Engineer: This site on a seed-plant NTF2-related export protein mixes oily and charged side chains along one helix, so a nanobody must cover the former while finding partners for the latter. Numbering runs sequentially along each chain, not by an antibody scheme.

The target is: MEEQVQMVGRAFVEHYYHLFDSDRSSLSSLYHQSSMLTFEGQKLQGVDDICSKINQLPFDKCHHLISTIDSQPSSFAGGIVVFVSGSLRLSCEEHPLRFSQMFHLIPTPQGSFYVQNDIFASITVKITFVLFFN

The starting nanobody is: QVQLQESGGGLVQPGGSLRLSCAASGFTDGEDYFSWVRQAPGEGREWVSSINWSGKRTYYADSVKGRFTIARDNVKNTLYLLMDSLKSDDTAVYYCARLNHRNLGGVSWGQGTQVTVSS

Predicted structure:
């Protein structure tokens, strides 16, 4: 059970960001009508609204550089919670953004998974407490 | 339908090396994600290593990092696990597993190959 959680969580992360970075219109196949995305605090529900948001993001190309992947079984039977941290490089920006993203994956009767919950946040790191202590 | 066959296991002394192979046959589209998983006697299965479809991203469990290397040959549809500095704790049946990018829940398993590390 633990080995399946690790395998699926990592494979999902590889698949998700490969699609996002190369063909993000194809991400619709990973969501369902009940799916919810929170993107920088904005809440969206259903595959159409989620995919519209993702495809309307103001950049043509991006690259996700993954730093950590942590996976746990959820209390839903066969469900998997995946937490990702990394850097997001946008074609229109000089500096990468730090990001975190959580997915809750629910198994389908066919043995696949869909994203039930998706939470994305970028993190702007400021060294203000360094200035504060000096 | 994808079939997986492991080979290369055997008896080796501590500090020794082995190379495991996993041949994939049947229909594949070349977008497979492969993993090695092991099971010691009386234990549950333990994830060991994974490699993405291009071979550019590899992942290792902390227990094997720096000692094991996963690799793939996409021309031969063969997955490898190069095991160096083997310890008695590495004794297990080693399985390869295949996931398809478009169906992440469709795990195919091999039959396993025994690795025994003993002095």
């Amino acid at each position: 059970m633990e080995e399946q959680v690790q395998m699926v969580g990592r494979a999902f992360v590889e698949h998700y960001y490969h699609l996002f970075d190369s063909d993000r219109s194809s991400l619709s196949s990973l969501y369902h009508q009940s799916s919810m995305l929170t993107f920088e605090g904005q809440k969206l529900q259903g595959v159409d609204d989620i995919c519209s948001k993702i495809n309307q993001l103001p950049f043509d190309k991006c690259h996700h550089l993954i730093s950590t992947i942590d996976s746990q079984p959820s209390s839903f039977a066969g469900g998997i919670v995946v937490f990702v941290s990394g850097s997001l490089r946008l074609s229109c920006e000089e500096h990468p953004l730090r990001f975190s993203q959580m997915f809750h994956l629910i198994p389908t009767p066919q043995g696949s998974f869909y994203v039930q919950n998706d939470i994305f946040a970028s993190i702007t790191v400021k060294i203000t407490f360094v200035l504060f202590f000096n | 339908q994808v079939q997986l066959q492991e080979s290369g296991g055997g008896l080796v002394q501590p500090g020794g090396s082995l190379r495991l192979s996993c041949a994939a046959s049947g229909f594949t589209d070349g977008e497979d994600y492969f993993s090695w998983v092991r099971q010691a006697p009386g234990e549950g299965r333990e994830w060991v290593s994974s490699i993405n479809w291009s071979g550019k991203r590899t992942y290792y469990a902390d227990s094997v990092k720096g000692r094991f290397t996963i690799a793939r040959d996409n021309v031969k549809n063969t997955l490898y696990l190069l095991m160096d500095s083997l310890k008695s704790d590495d004794t297990a049946v080693y399985y390869c597993a295949r996931l398809n990018h478009r169906n992440l829940g469709g795990v195919s398993w091999g039959q396993g190959t025994q690795v025994t590390v003993s002095s």

Analyst: All structures and binding effects here are computed estimates, with no experimental test behind them. Initially, the nanobody's framework meets target E3 and M7, CDR2 gathers around target E14, and CDR3 reaches from the helix to target G111.

Engineer: Each step is compared with the parent sequence, the best design so far. What does D32I in CDR1 do?

Analyst: It is predicted to weaken binding greatly. Binder D32 has no stable target contact, yet the variant cannot be placed reliably. The contacts don't explain this, and the swap is dropped.

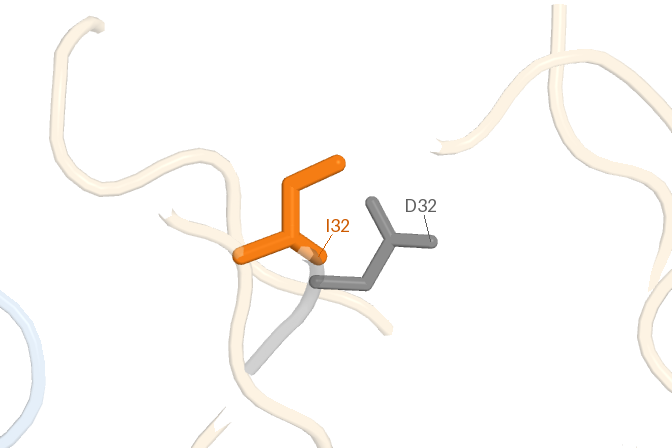
D32I is overlaid on the earlier pose, old side chain gray and new orange, with target residues, blue in other close-ups, too distant to draw. The close-ups each come from a single predicted structure, whose polar contacts are dashed; the description keeps to bonds found in a majority of the models.

Engineer: And R102H/L104W in CDR3?

Analyst: That is a poorer predicted binder. In the parent sequence, R102 grazes target S112 and L104 rests against target F12; afterward, the pose is uncertain. Tryptophan may be too bulky, but either swap could be responsible.

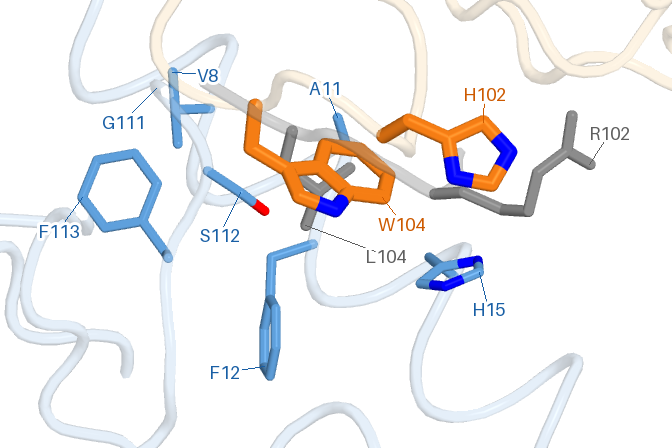
R102H/L104W is shown with target F12, H15 and S112.

Engineer: What about S35R in CDR1?

Analyst: Predicted binding weakens sharply, and no dependable pose emerges. The small binder serine lies against target M7, where a long, charged arginine probably lacks room.

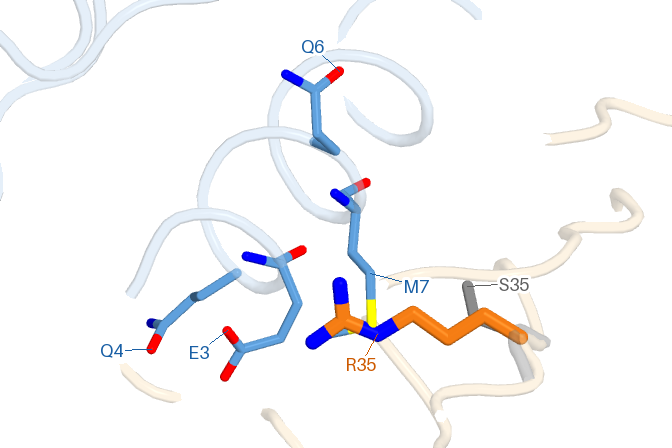
S35R is overlaid on the earlier pose beside target E3, Q4, Q6 and M7.

Engineer: How does H101L in CDR3 fare?

Analyst: It makes a much poorer predicted binder than this parent sequence. Binder H101 leans on target H15, while the leucine variant has no trustworthy placement, leaving the cause unclear.

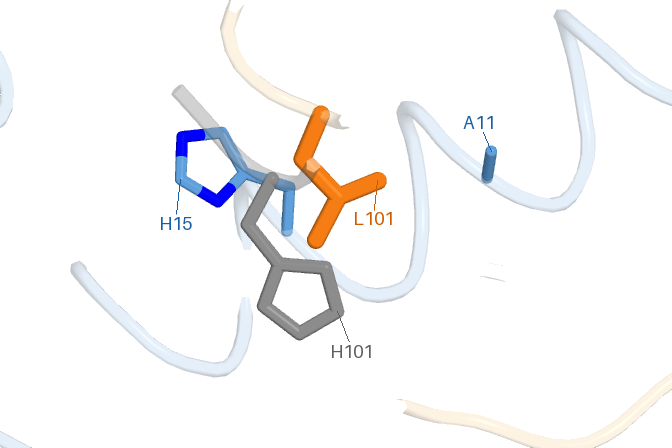
H101L appears with target A11 and H15.

Engineer: And R57Y in CDR2?

Analyst: It is predicted to weaken binding substantially. Binder R57 forms a salt bridge with target E14 and a hydrogen bond to the target H64 backbone. With tyrosine the pose is unresolved; its rigid ring may fit badly where arginine can bend.

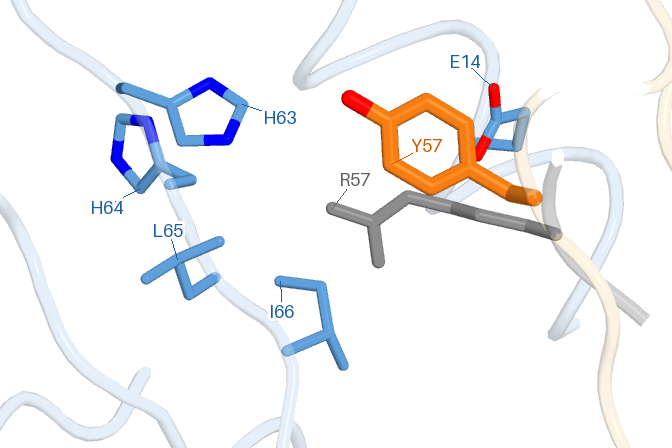
R57Y appears with target E14 and H63 through I66.

Engineer: What does G105N in CDR3 do?

Analyst: It gives a poorer predicted binder, with an uncertain pose. Binder G105 makes a backbone-to-backbone hydrogen bond with target G111, a close approach that may be easiest without a side chain.

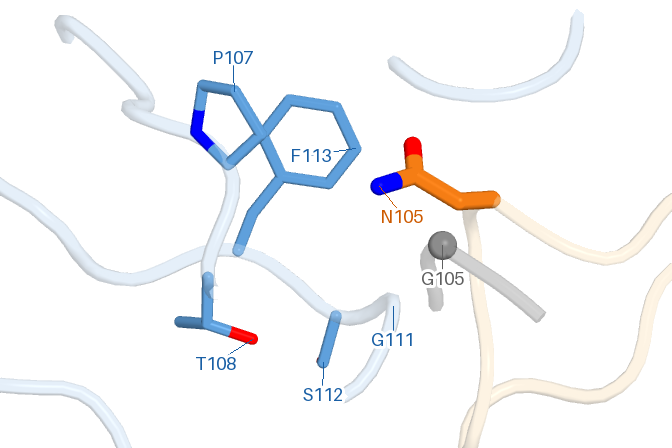
G105N is shown with target P107, G111 and F113.

Engineer: What about R57T/V107I, spanning CDR2 and CDR3?

Analyst: This is a better predicted binder and becomes the parent sequence. Binder T57 still touches target E14, without arginine's salt bridge or hydrogen bond, so neither appears essential. The larger I107 keeps target M7 and adds Q4, while binder V37 also gains M7. Extra nonpolar contact may help, but neither swap is isolated.

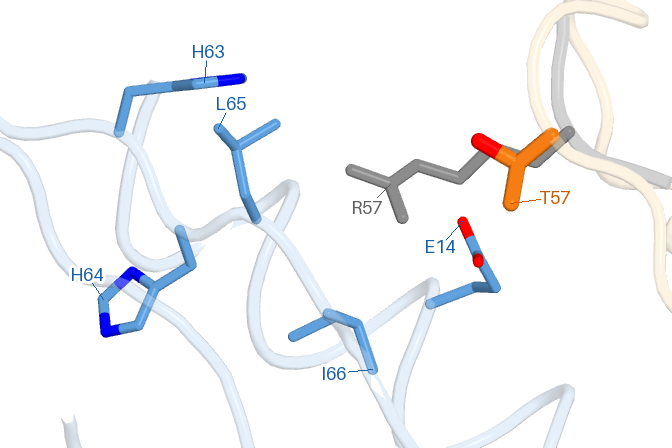
R57T is shown near target E14 and H64.

Engineer: What happens with G106E in CDR3?

Analyst: It is predicted to strengthen binding greatly and is kept. Glycine only brushes target G111, and glutamate only brushes Q110 and G111. However, binder R102 gains a backbone hydrogen bond to target S112, suggesting an indirect effect on loop shape.

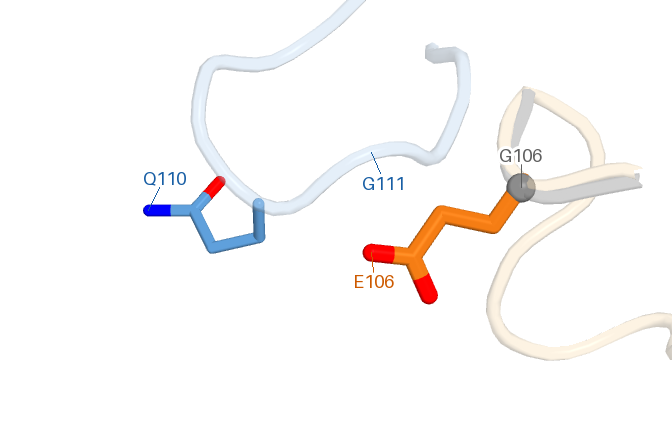
G106E is shown with target Q110 and G111.

Engineer: And Y33M/T58K, in CDR1 and CDR2?

Analyst: Predicted binding strengthens, and both carry forward. Methionine covers target R10, A11 and E14 as tyrosine does, and binder position 58 has no lasting contact either way. Binder A97 loses target M7, and R102 loses its bond to target S112, so the contacts don't explain the gain.

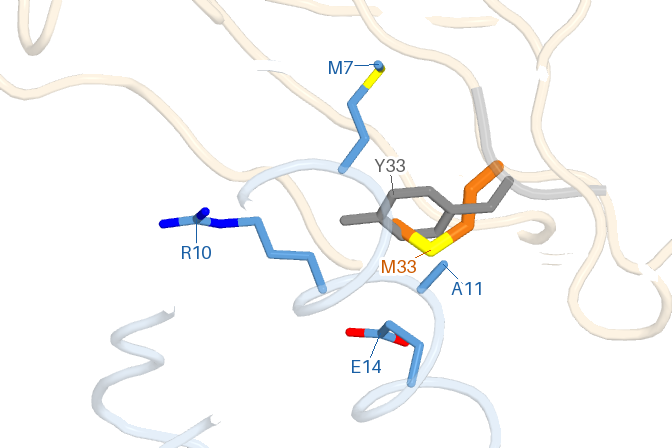
Y33M appears with target M7, R10, A11 and E14.

Engineer: How about N103T in CDR3?

Analyst: That is a poorer predicted binder. Asparagine skims target Q110, G111 and S112, threonine only the first two. Binder L104 gains a backbone bond with target G111, so the cause is unclear.

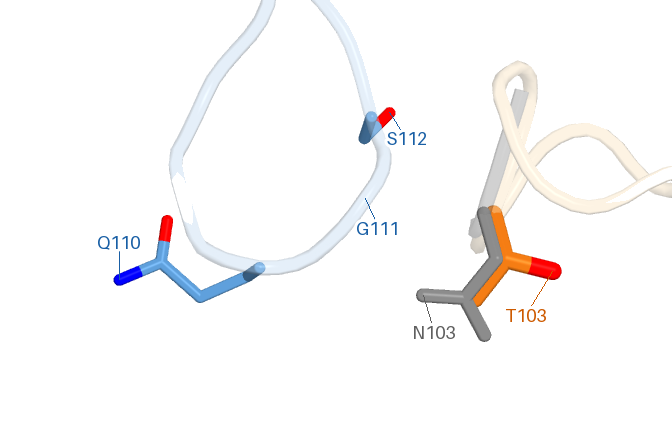
N103T is shown beside target Q110, G111 and S112.

Engineer: And S50R in CDR2?

Analyst: It is predicted to weaken binding severely, leaving no reliable pose. Serine just reaches target M7; as at binder position 35, arginine probably crowds the helix.

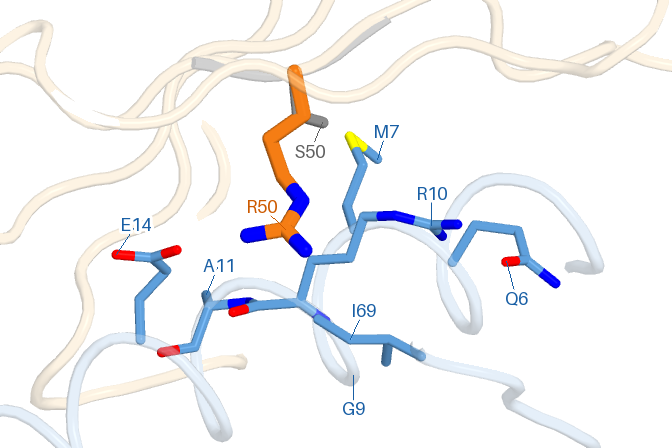
S50R is overlaid on the earlier pose near target M7, R10 and E14.

Engineer: What does H101L do in the current parent sequence?

Analyst: Now it is predicted to strengthen binding, and it stays. Leucine keeps histidine's contact with target H15 and adds A11, a suitable nonpolar partner. The intervening swaps may have steadied the pose enough for that to count.

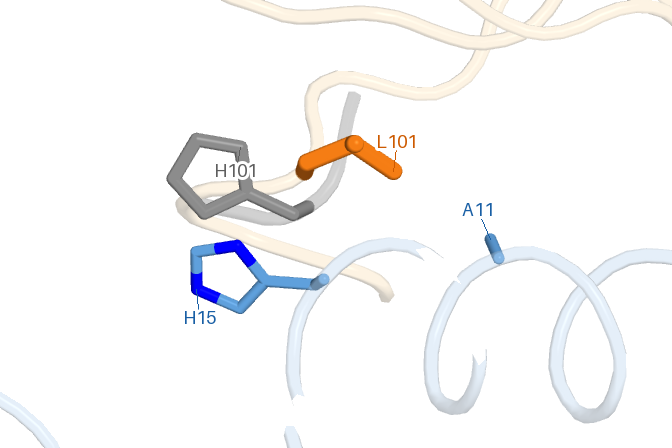
H101L is shown with target A11 and H15.

Engineer: What about Y59W in CDR2?

Analyst: The result is a far poorer predicted binder. Tryptophan retains target R10 and I69 but loses tyrosine's packing and hydrogen bond with E14, and binder T57 loses E14 too. The tyrosine hydroxyl probably helps anchor that carboxylate.

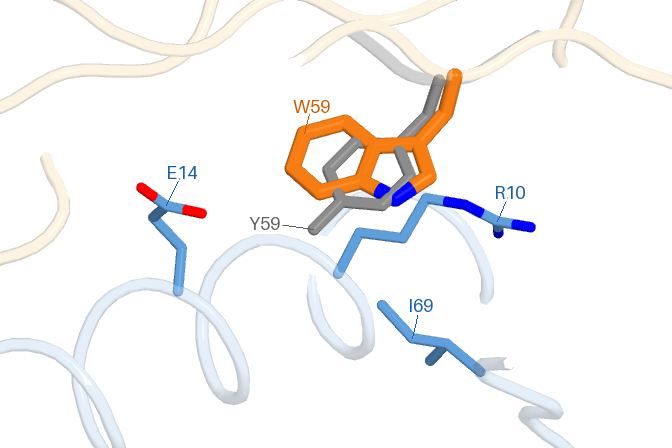
Y59W appears with target R10, E14 and I69.

Engineer: And W53Y, also in CDR2?

Analyst: Predicted binding weakens. Tryptophan by now lies against target E14 and H18, whereas tyrosine only hydrogen-bonds to H18. Binder T57 and Y59 also lose packing against E14, which one new bond apparently cannot offset.

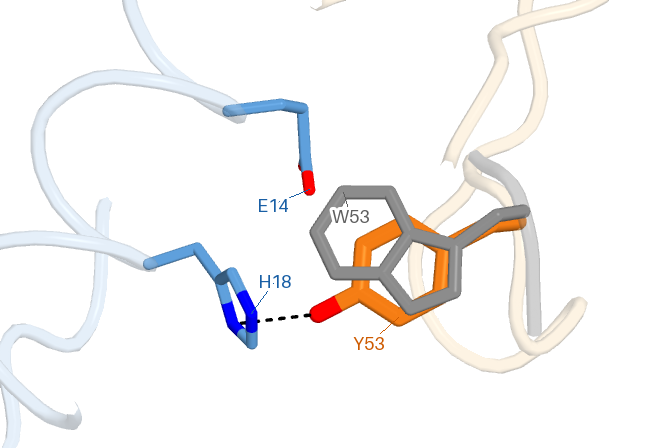
W53Y is shown with target E14 and H18.

Engineer: How does G105Y in CDR3 fare?

Analyst: It is a much poorer predicted binder. Tyrosine preserves the backbone bond to target G111 and adds packing against P107, G111 and F113, but binder L104 loses target A11. As with asparagine, a side chain here may distort the loop.

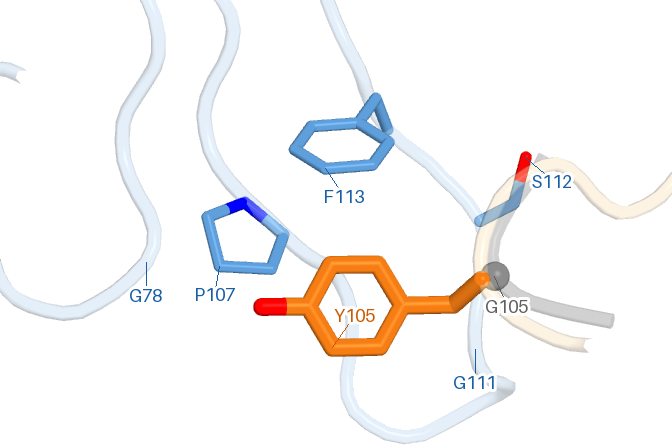
G105Y appears with target P107, G111 and F113.

Engineer: And E31L/L104Q, in CDR1 and CDR3?

Analyst: Together they are predicted to weaken binding greatly, with no dependable pose. In the parent sequence, E31 hydrogen-bonds to target H18, and L104 nestles among target V8, A11, F12 and F113. Leucine cannot make that bond, and polar glutamine seems ill suited to that oily patch; either could be responsible.

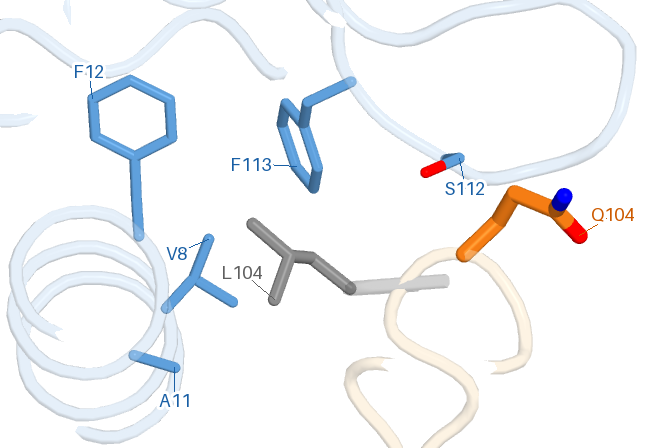
L104Q is overlaid on the earlier pose among target V8, A11, F12 and F113.

Engineer: What about E31T?

Analyst: It is predicted to weaken binding. The shorter threonine makes no stable target contact, suggesting that glutamate's reach to target H18 matters.

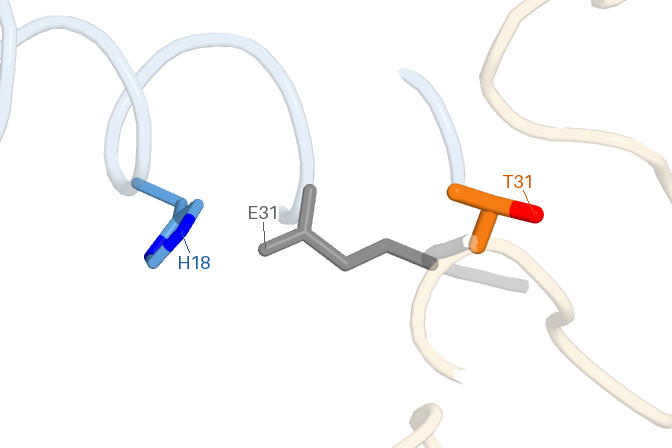
E31T is shown with target H18.

Engineer: Which design comes out best?

Analyst: The one carrying Y33M/R57T/T58K/H101L/G106E/V107I, a far better predicted binder than the start, with a confidently modeled interface.

Its sequence is: QVQLQESGGGLVQPGGSLRLSCAASGFTDGEDMFSWVRQAPGEGREWVSSINWSGKTKYYADSVKGRFTIARDNVKNTLYLLMDSLKSDDTAVYYCARLNLRNLGEISWGQGTQVTVSS

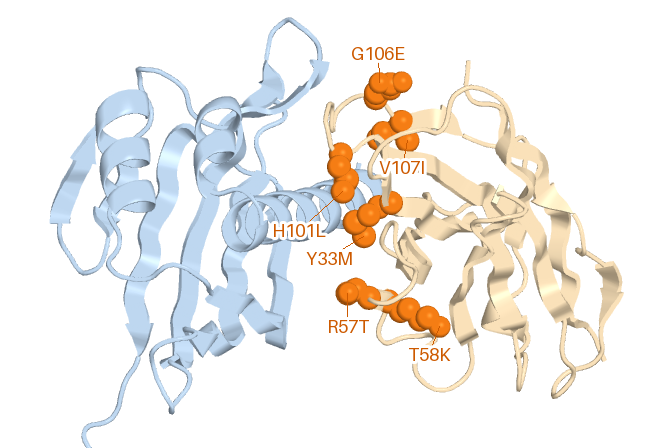
The final complex shows the target pale blue and the binder pale orange, with changed side chains as orange spheres.

Engineer: So what does this target want from a binder?

Analyst: The predictions favor aliphatic side chains at binder L99, L101, L104 and I107 over target M7, V8, A11 and F12, with framework W47 and W109 against the same helix. Around target E14 and H18, they favor hydrogen bonds from binder E31, N52 and Y59, plus the broad W53 ring. They also favor glutamate at binder 106, despite little direct contact. They disfavor arginine at binder 35 or 50, tyrosine at 57, and the tested replacements of D32, N103 and G105. Leucine at 101 is favored only in the later parent sequence, so judge each swap in context.